The surface this antibody covers on polyprenyl synthetase from Pseudomonadaceae is helical. Leucines and tyrosines cluster at one end, while the rest mixes exposed leucines with acidic side chains, arginines, glutamines and a histidine. The binder is an Fv, made of a heavy chain (HC) and a light chain (LC) variable domain.

Target sequence: MQVYARAIGLAFQVQDDILDVESDTATLGKRQGADIARDKPTYPALLGLEAAKHYALELRDQALQALSPFDAAAEPLRQLARYIVERRH

Starting design: VH: QVQLKESGPGLVAPSQSLSITCTVSGFSLTSNQVSWIRQPPGKGLEWLGVIYSDGEKVYNSAFLSRLSISKDNSKSQVFLKMNSLQTDDTAIYYCVRGLFSENAVWGAGTTVTVSS VL: DVLMTQTPLSLPVSLGDQASISCRSSQSLSPSNIGNFFEWYLQKPGQSPQLLIYKISNRASGVPDRFSGSGSGTDFTLKINRVEAEDLGLYYCFQFYYPSKTFGGGTKLEIK

Structure prediction before any mutation:
């Protein structure tokens, strides 16, 4: 469970950062530059957008793998891990 | 118990295609990612690519034009296909569950020799 | 792609010696000092590779405390305090920070 919780928490953060960058790309790059310049590094800025998307998939699968010892009672946690990476909001 | 077993052709002629099947047990392909790695004789390890639990794939850029990874979740099988084989594609080929985690499990590998 | 350069390529030792293996990446692997993307593997003769060190410095389950890992950015080191016969084999560093994952070229730890 500690592995699951850590992977899920980071996956939330990485996915939120991905969604922020993709939302801001349509408005202009200068807002993205201003956010980065505020000394709040985001995972898309640290890893590049493509690498960040793959890292989110890796974190989801680490969370799912951590749930391998558990039965169908853990299915809501598996669905949460999948939802985090698939969500648009 | 988590296990992976590679099954391949053994000997393949140059210019032909390679097909290897990784049959897995003890885990679900809908909850685990699987990577392919090879090791040419007397050389180091070479990561070929990964297929994630949702079917998304990432390939080593050096192999992008001729490598394909797929799976059948219901049969517990992961497939590697590589086109246009050359003699330097001779290697041991491994499938690995969870390579990017602290709990990676490796298959025993299957040797593929590319020779005329 | 990220090139992972290991030195030395061959490391002859006597049993009981200290051993040190270096891995240098062509690009930074941990710009924020979080080393989640770097591992060391050991391949003993006739066996599949096995995880030795994860997250730069954490020993995998069952790995003796004579093994230690360190480093950041582009420079990483594996040390073996007192080499035993079971430690002989091929050592590989591995990065998965970038989408295209790469192993180092390997270091053969062998008896003088």

All structures and outcomes here are computed predictions, with no experiment behind them. Numbering runs sequentially along each chain. Binder residues carry the prefix HC or LC, and residues without one belong to the target.

At the start, CDR-H2 lies across the target's H54, L57, E58, R60 and D61. CDR-H1 reaches D61 and R82, CDR-H3 meets E58, Q62 and Q65, and the light chain covers the region around L47 and Y55. Each design is made from the best design so far and compared with it.

The first design, HC Y52->W, has lower predicted affinity. The tyrosine in CDR-H2 rests on L57, E58 and D61 and hydrogen-bonds to E58. The tryptophan variant has no reliable modelled pose, but a broader ring without the hydroxyl plausibly fits this spot less well.

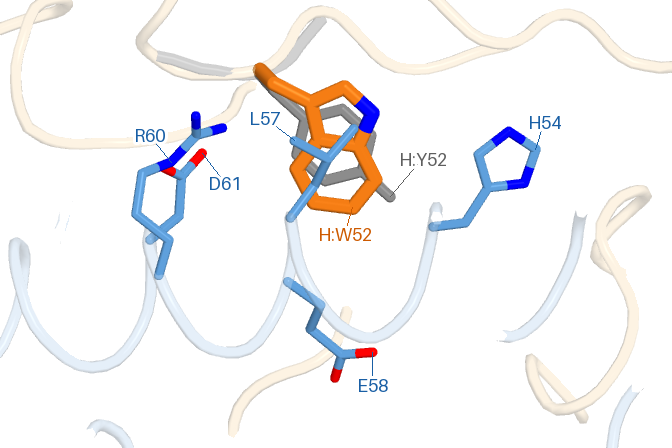
HC Y52->W near H54, L57, E58 and D61, with the old side chain gray, the new one orange and target residues blue. Throughout, dashed lines are the polar contacts of just the one model drawn; the text follows the consensus of the predictions, so the two can differ.

HC Q33->H, in CDR-H1, is expected to hurt binding. The glutamine lies against D61, and with histidine the complex cannot be placed with confidence. A rigid ring may be harder to accommodate here than a flexible amide side chain.

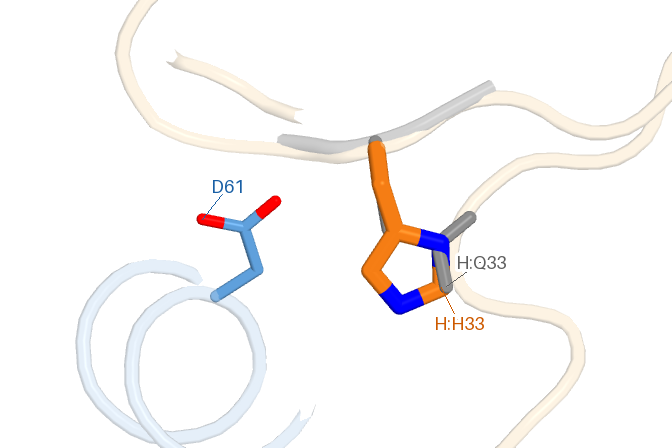
HC Q33->H beside the target's D61.

HC R97->E, in CDR-H3, is computed to be unfavorable. The arginine leans on Q65, while the glutamate's contacts are uncertain. One possible reason is that reversing the charge suits a surface bearing E58 and D61 poorly.

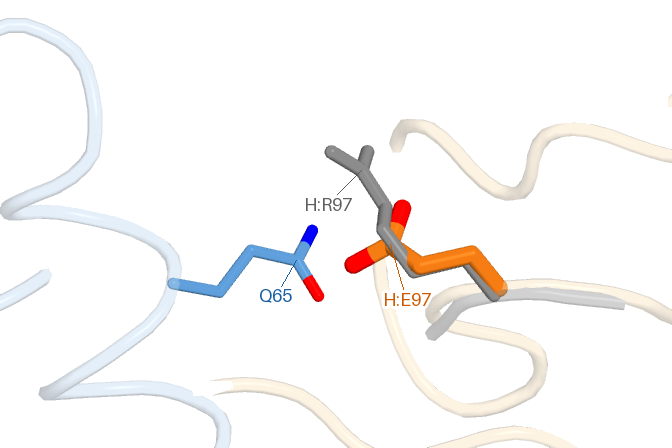
HC R97->E near Q65, with the variant laid onto the earlier pose.

With HC S101->R, also in CDR-H3, predicted affinity is lower. The serine hydrogen-bonds to Q65, and no dependable pose emerges for arginine. Its long, charged side chain may be unable to stand in for such a short-range polar contact.

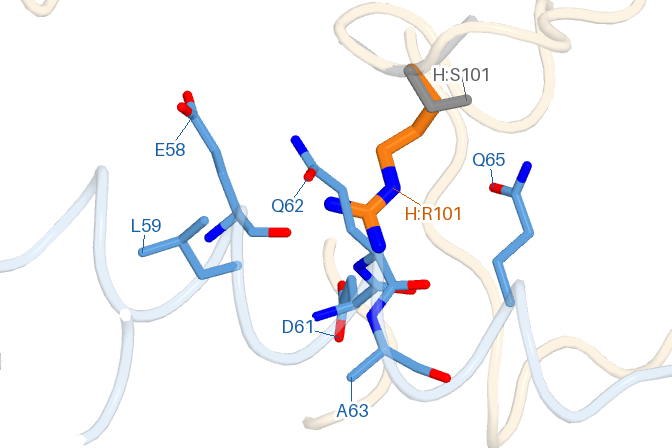
HC S101->R superimposed on the earlier pose, near E58, Q62 and Q65.

HC S53->E, in CDR-H2, is expected to hurt a great deal. The serine holds D61 through both its backbone and its hydroxyl. The variant has no trustworthy pose, but glutamate would remove a hydrogen-bond donor and bring a negative charge up to a carboxylate. The starting design remains the best design so far.

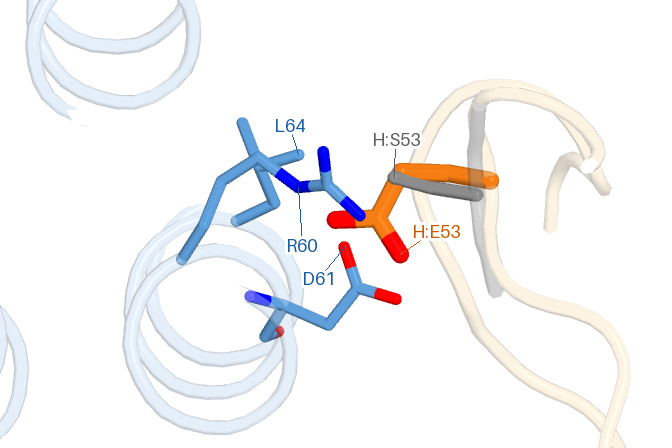
HC S53->E overlaid on the earlier pose, with R60, D61 and L64.

HC V58->H, in CDR-H2, gives much higher predicted affinity. Both residues sit against the target's H54, but histidine offers a flat, polar ring that may complement another imidazole better than valine does. The pose also shifts. HC Q33 gains hydrogen bonds to E58 and D61, and HC Y52 gains one to H54, while HC F100 loses its backbone bond to Q62 and LC Y97 lets go of L46 and L47. The benefit may therefore come partly from the rearrangement. This replacement is carried forward.

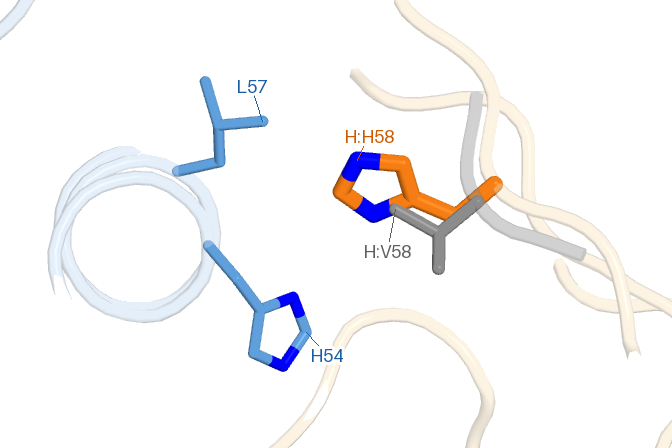
HC V58->H beside the target's H54 and L57.

HC Q33->A is computed to be favorable. Alanine gives up the glutamine's hydrogen bonds to E58 and D61 but still touches D61. The pose moves again: HC Y52 settles against D61 and loses its bonds to H54 and E58, HC F100 regains its backbone bond to Q62, and LC I34 trades Y55 for Y43. Taken with the histidine result at this position, this suggests that a small residue leaves the loops room to settle. Hydrogen bonds need not be a net gain, since polar groups must shed water to form them. The alanine is kept.

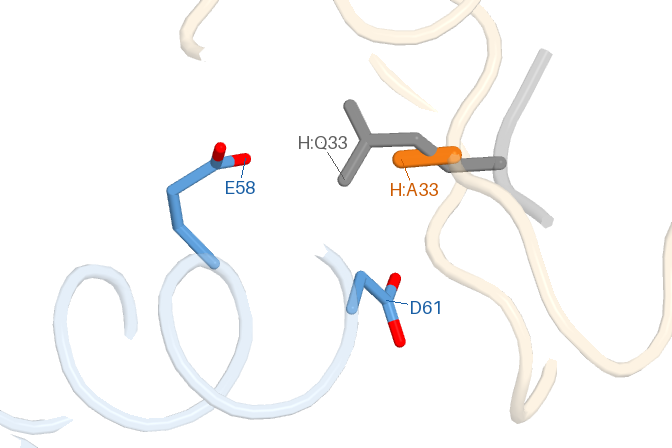
HC Q33->A with E58 and D61.

With HC Y52->F, predicted affinity is lower. Phenylalanine covers L57, E58 and D61 just as tyrosine does, and LC K101 even gains a salt bridge to E58. The tyrosine makes no hydrogen bond to the target in the best design so far, so the contacts do not explain why its hydroxyl matters.

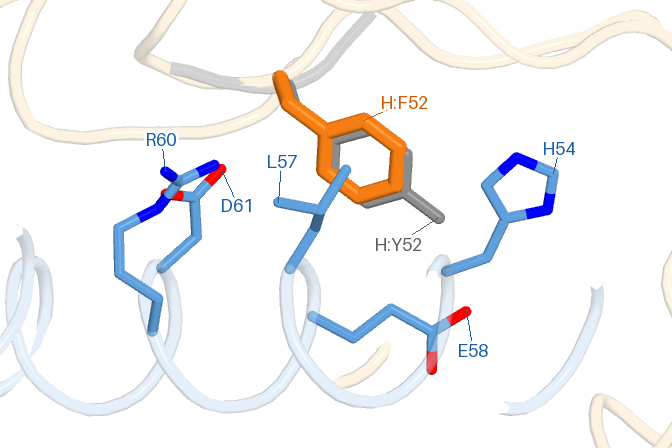
HC Y52->F near L57, E58 and D61.

The pair HC Y52->A + HC G98->Y is computed to be strongly unfavorable. It removes the ring that spans L57, E58 and D61 and adds one in CDR-H3, where glycine only grazes Q65. No reliable pose results. Lost packing, crowding or restricted loop flexibility could be responsible, and the two replacements cannot be judged separately.

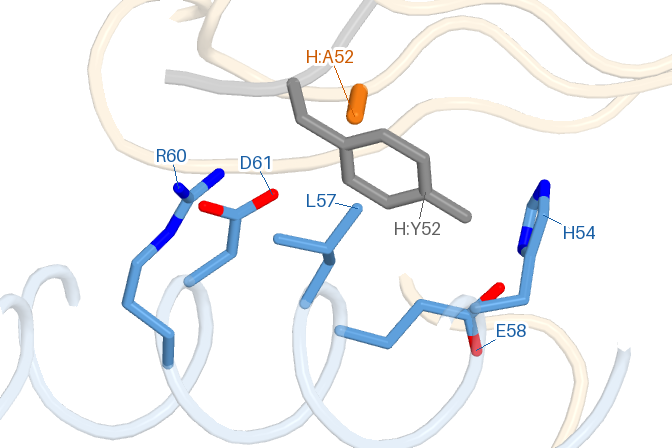
HC Y52->A near L57, E58 and D61.

For HC S53->K + LC I34->V, predicted affinity is much lower. At this stage the serine hydrogen-bonds to both R60 and D61, and the isoleucine in CDR-L1 rests on Y43 and L46. The new contacts cannot be assigned. Lysine might seem a good partner for D61, but it is long and would also sit beside the positive R60. Valine's shorter reach may contribute too.

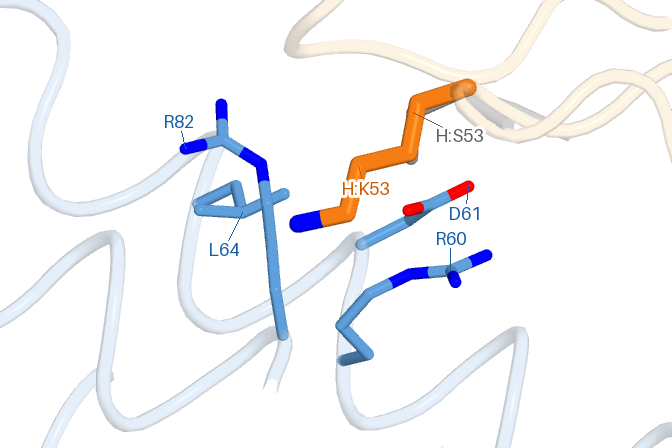
HC S53->K laid onto the earlier pose, with R60, D61, L64 and R82.

HC G98->S + LC P99->T is expected to help. Serine turns glycine's marginal contact with Q65 into a hydrogen bond, and in CDR-L3 threonine lies against E50 where proline touched A51. Elsewhere, HC N32 also bonds to Q65, HC S31 meets L64 and LC F37 meets L47. In exchange, HC A33 and HC Y52 ease off D61, and HC R97 off Q65. A small hydroxyl is a sensible partner for a glutamine amide, though neither replacement can be credited alone. Both join the best design so far.

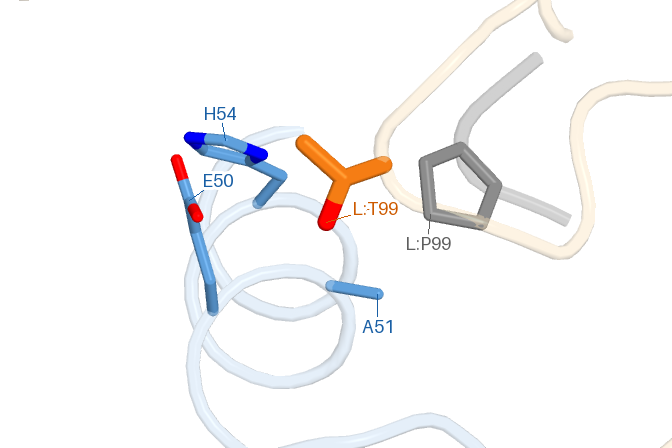
LC P99->T with E50, A51 and H54.

HC S101->H leaves predicted affinity about unchanged. The serine now lies against Q62, and histidine keeps that contact and adds a hydrogen bond, while LC I34 loses touch with L47. The gain and loss may offset each other. Serine stays, although the result suggests that this position can hold a somewhat larger side chain.

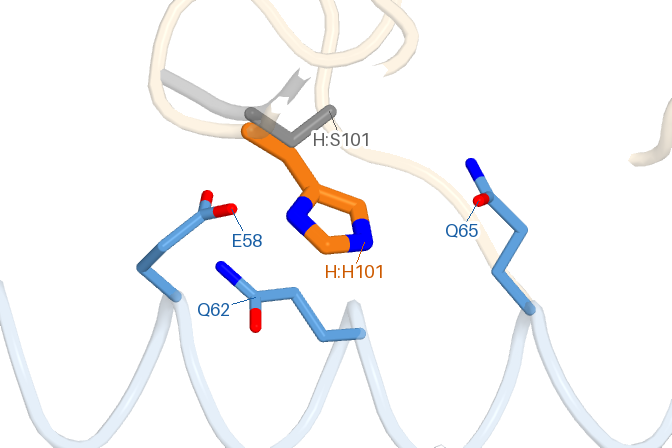
HC S101->H among E58, Q62 and Q65.

HC S53->D is computed to be highly unfavorable. The serine bonds to R60 and D61, whereas the aspartate variant has no well-defined pose. Aspartate could in principle pair with R60, but its side chain cannot donate a hydrogen bond to D61 and would probably repel it. The shorter acid does not solve the problem seen with glutamate.

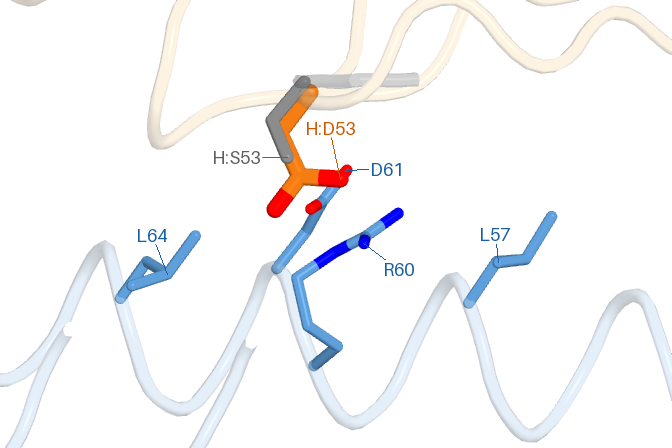
HC S53->D superimposed on the earlier pose, near L57, R60, D61 and L64.

HC R97->T + HC N103->H, both in CDR-H3, is expected to hurt considerably. Old and new residues alike only brush Q65, with the histidine also grazing V3. Three hydrogen bonds present in the best design so far disappear: HC N32 to Q65, HC H58 to H54, and LC Y97 to the backbone of L46. New contacts, including a backbone bond from LC I34 to Y43, apparently do not compensate. Together with the earlier glutamate result, this hints that HC R97 matters through charge or loop support, though its share is not isolated here.

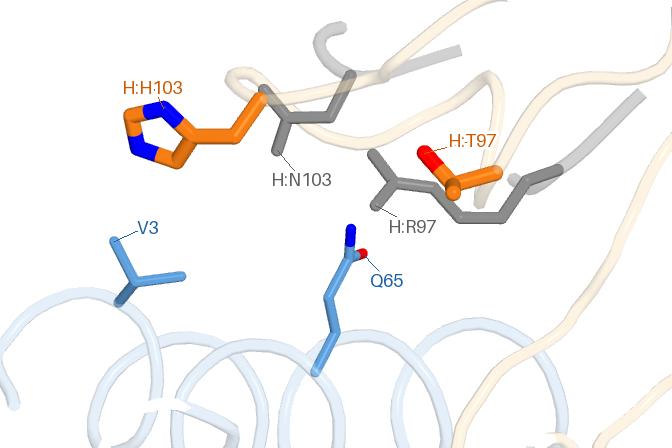
HC R97->T + HC N103->H with the target's V3 and Q65.

With HC F100->R, in CDR-H3, predicted affinity is far lower. Like phenylalanine, arginine lies along E58, and it adds a salt bridge. HC S31 swaps its L64 contact for a bond to R82, and HC A33 and HC Y52 return to D61, but the bonds from HC N32 to Q65 and HC H58 to H54 are lost. The new charge pair seems not to repay the loss of the ring and the disturbance around it.

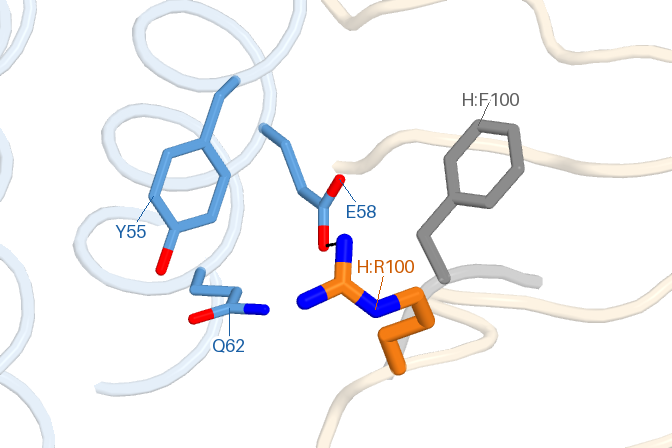
HC F100->R near Y55, E58 and Q62.

HC N32->R, in CDR-H1, is computed to be very unfavorable. The asparagine hydrogen-bonds to Q65, and the arginine variant cannot be positioned reliably. Two amides pair well because each can donate and accept, whereas arginine probably overshoots or crowds this site.

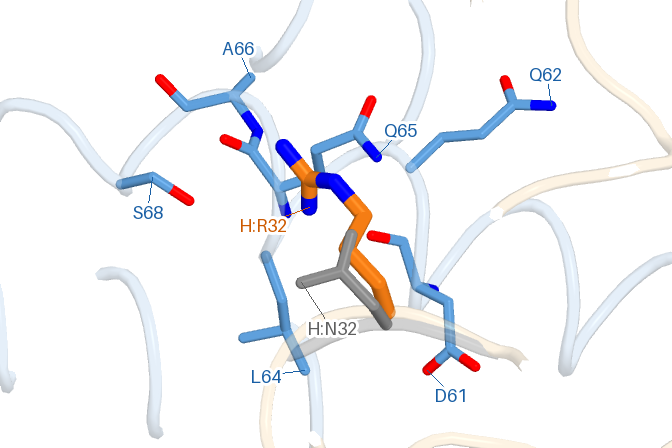
HC N32->R overlaid on the earlier pose, near D61, L64 and Q65.

LC I34->M, in CDR-L1, is computed to be roughly neutral. Isoleucine contacts Y43, L46 and L47, and methionine keeps the first two. This hydrophobic patch appears to accept either nonpolar side chain, and isoleucine is retained.

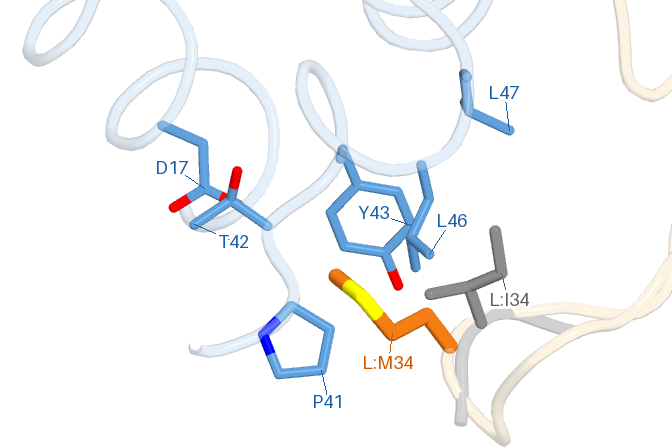
LC I34->M with Y43, L46 and L47.

LC Y97->N + LC Y98->W, in CDR-L3, is expected to hurt substantially. LC Y97 covers L46 and L47 and bonds to the backbone of L46, but asparagine keeps no stable contact. Tryptophan does lie against L47, which LC Y98 only skims. Meanwhile, HC S31 leaves L64, and HC N32 and HC H58 lose their hydrogen bonds. Losing the hold of LC Y97 on the leucines is a likely cause, although the bulkier tryptophan could also displace the binder.

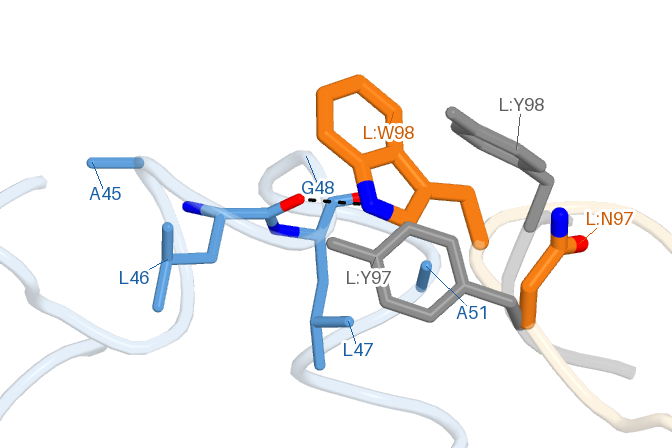
LC Y97->N + LC Y98->W with L46, L47 and A51.

The best design overall carries HC Q33->A + HC V58->H + HC G98->S + LC P99->T. Its predicted affinity is much higher than that of the start, and its interface is modelled with confidence.

Final design: VH: QVQLKESGPGLVAPSQSLSITCTVSGFSLTSNAVSWIRQPPGKGLEWLGVIYSDGEKHYNSAFLSRLSISKDNSKSQVFLKMNSLQTDDTAIYYCVRSLFSENAVWGAGTTVTVSS VL: DVLMTQTPLSLPVSLGDQASISCRSSQSLSPSNIGNFFEWYLQKPGQSPQLLIYKISNRASGVPDRFSGSGSGTDFTLKINRVEAEDLGLYYCFQFYYTSKTFGGGTKLEIK

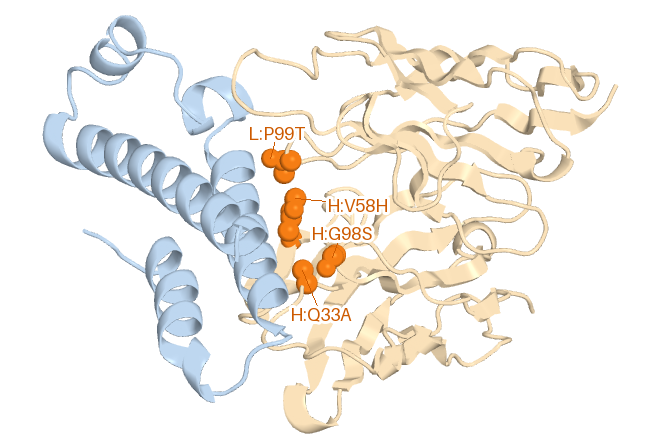
The final complex, with the target pale blue, the binder pale orange and side chains that differ from the start as orange spheres.

Against this target, the predictions favor a CDR-H2 with tyrosine at HC 52 over L57 and E58, serine at HC 53 bonding to R60 and D61, and histidine at HC 58 against H54. HC D54 adds a salt bridge to R60, though it is never varied. The predictions also favor a small residue at HC 33 and short, neutral polar partners for Q65, as HC N32 and HC S98 provide. Aromatic rings are preferred at HC 100 and probably at LC 97, with isoleucine or methionine at LC 34 for the nonpolar patch around Y43 and L46. The predictions argue against charge at HC 53, arginine at HC 32, HC 100 or HC 101, and replacing HC R97, and they give little reason to add a salt bridge at the cost of the surrounding fit.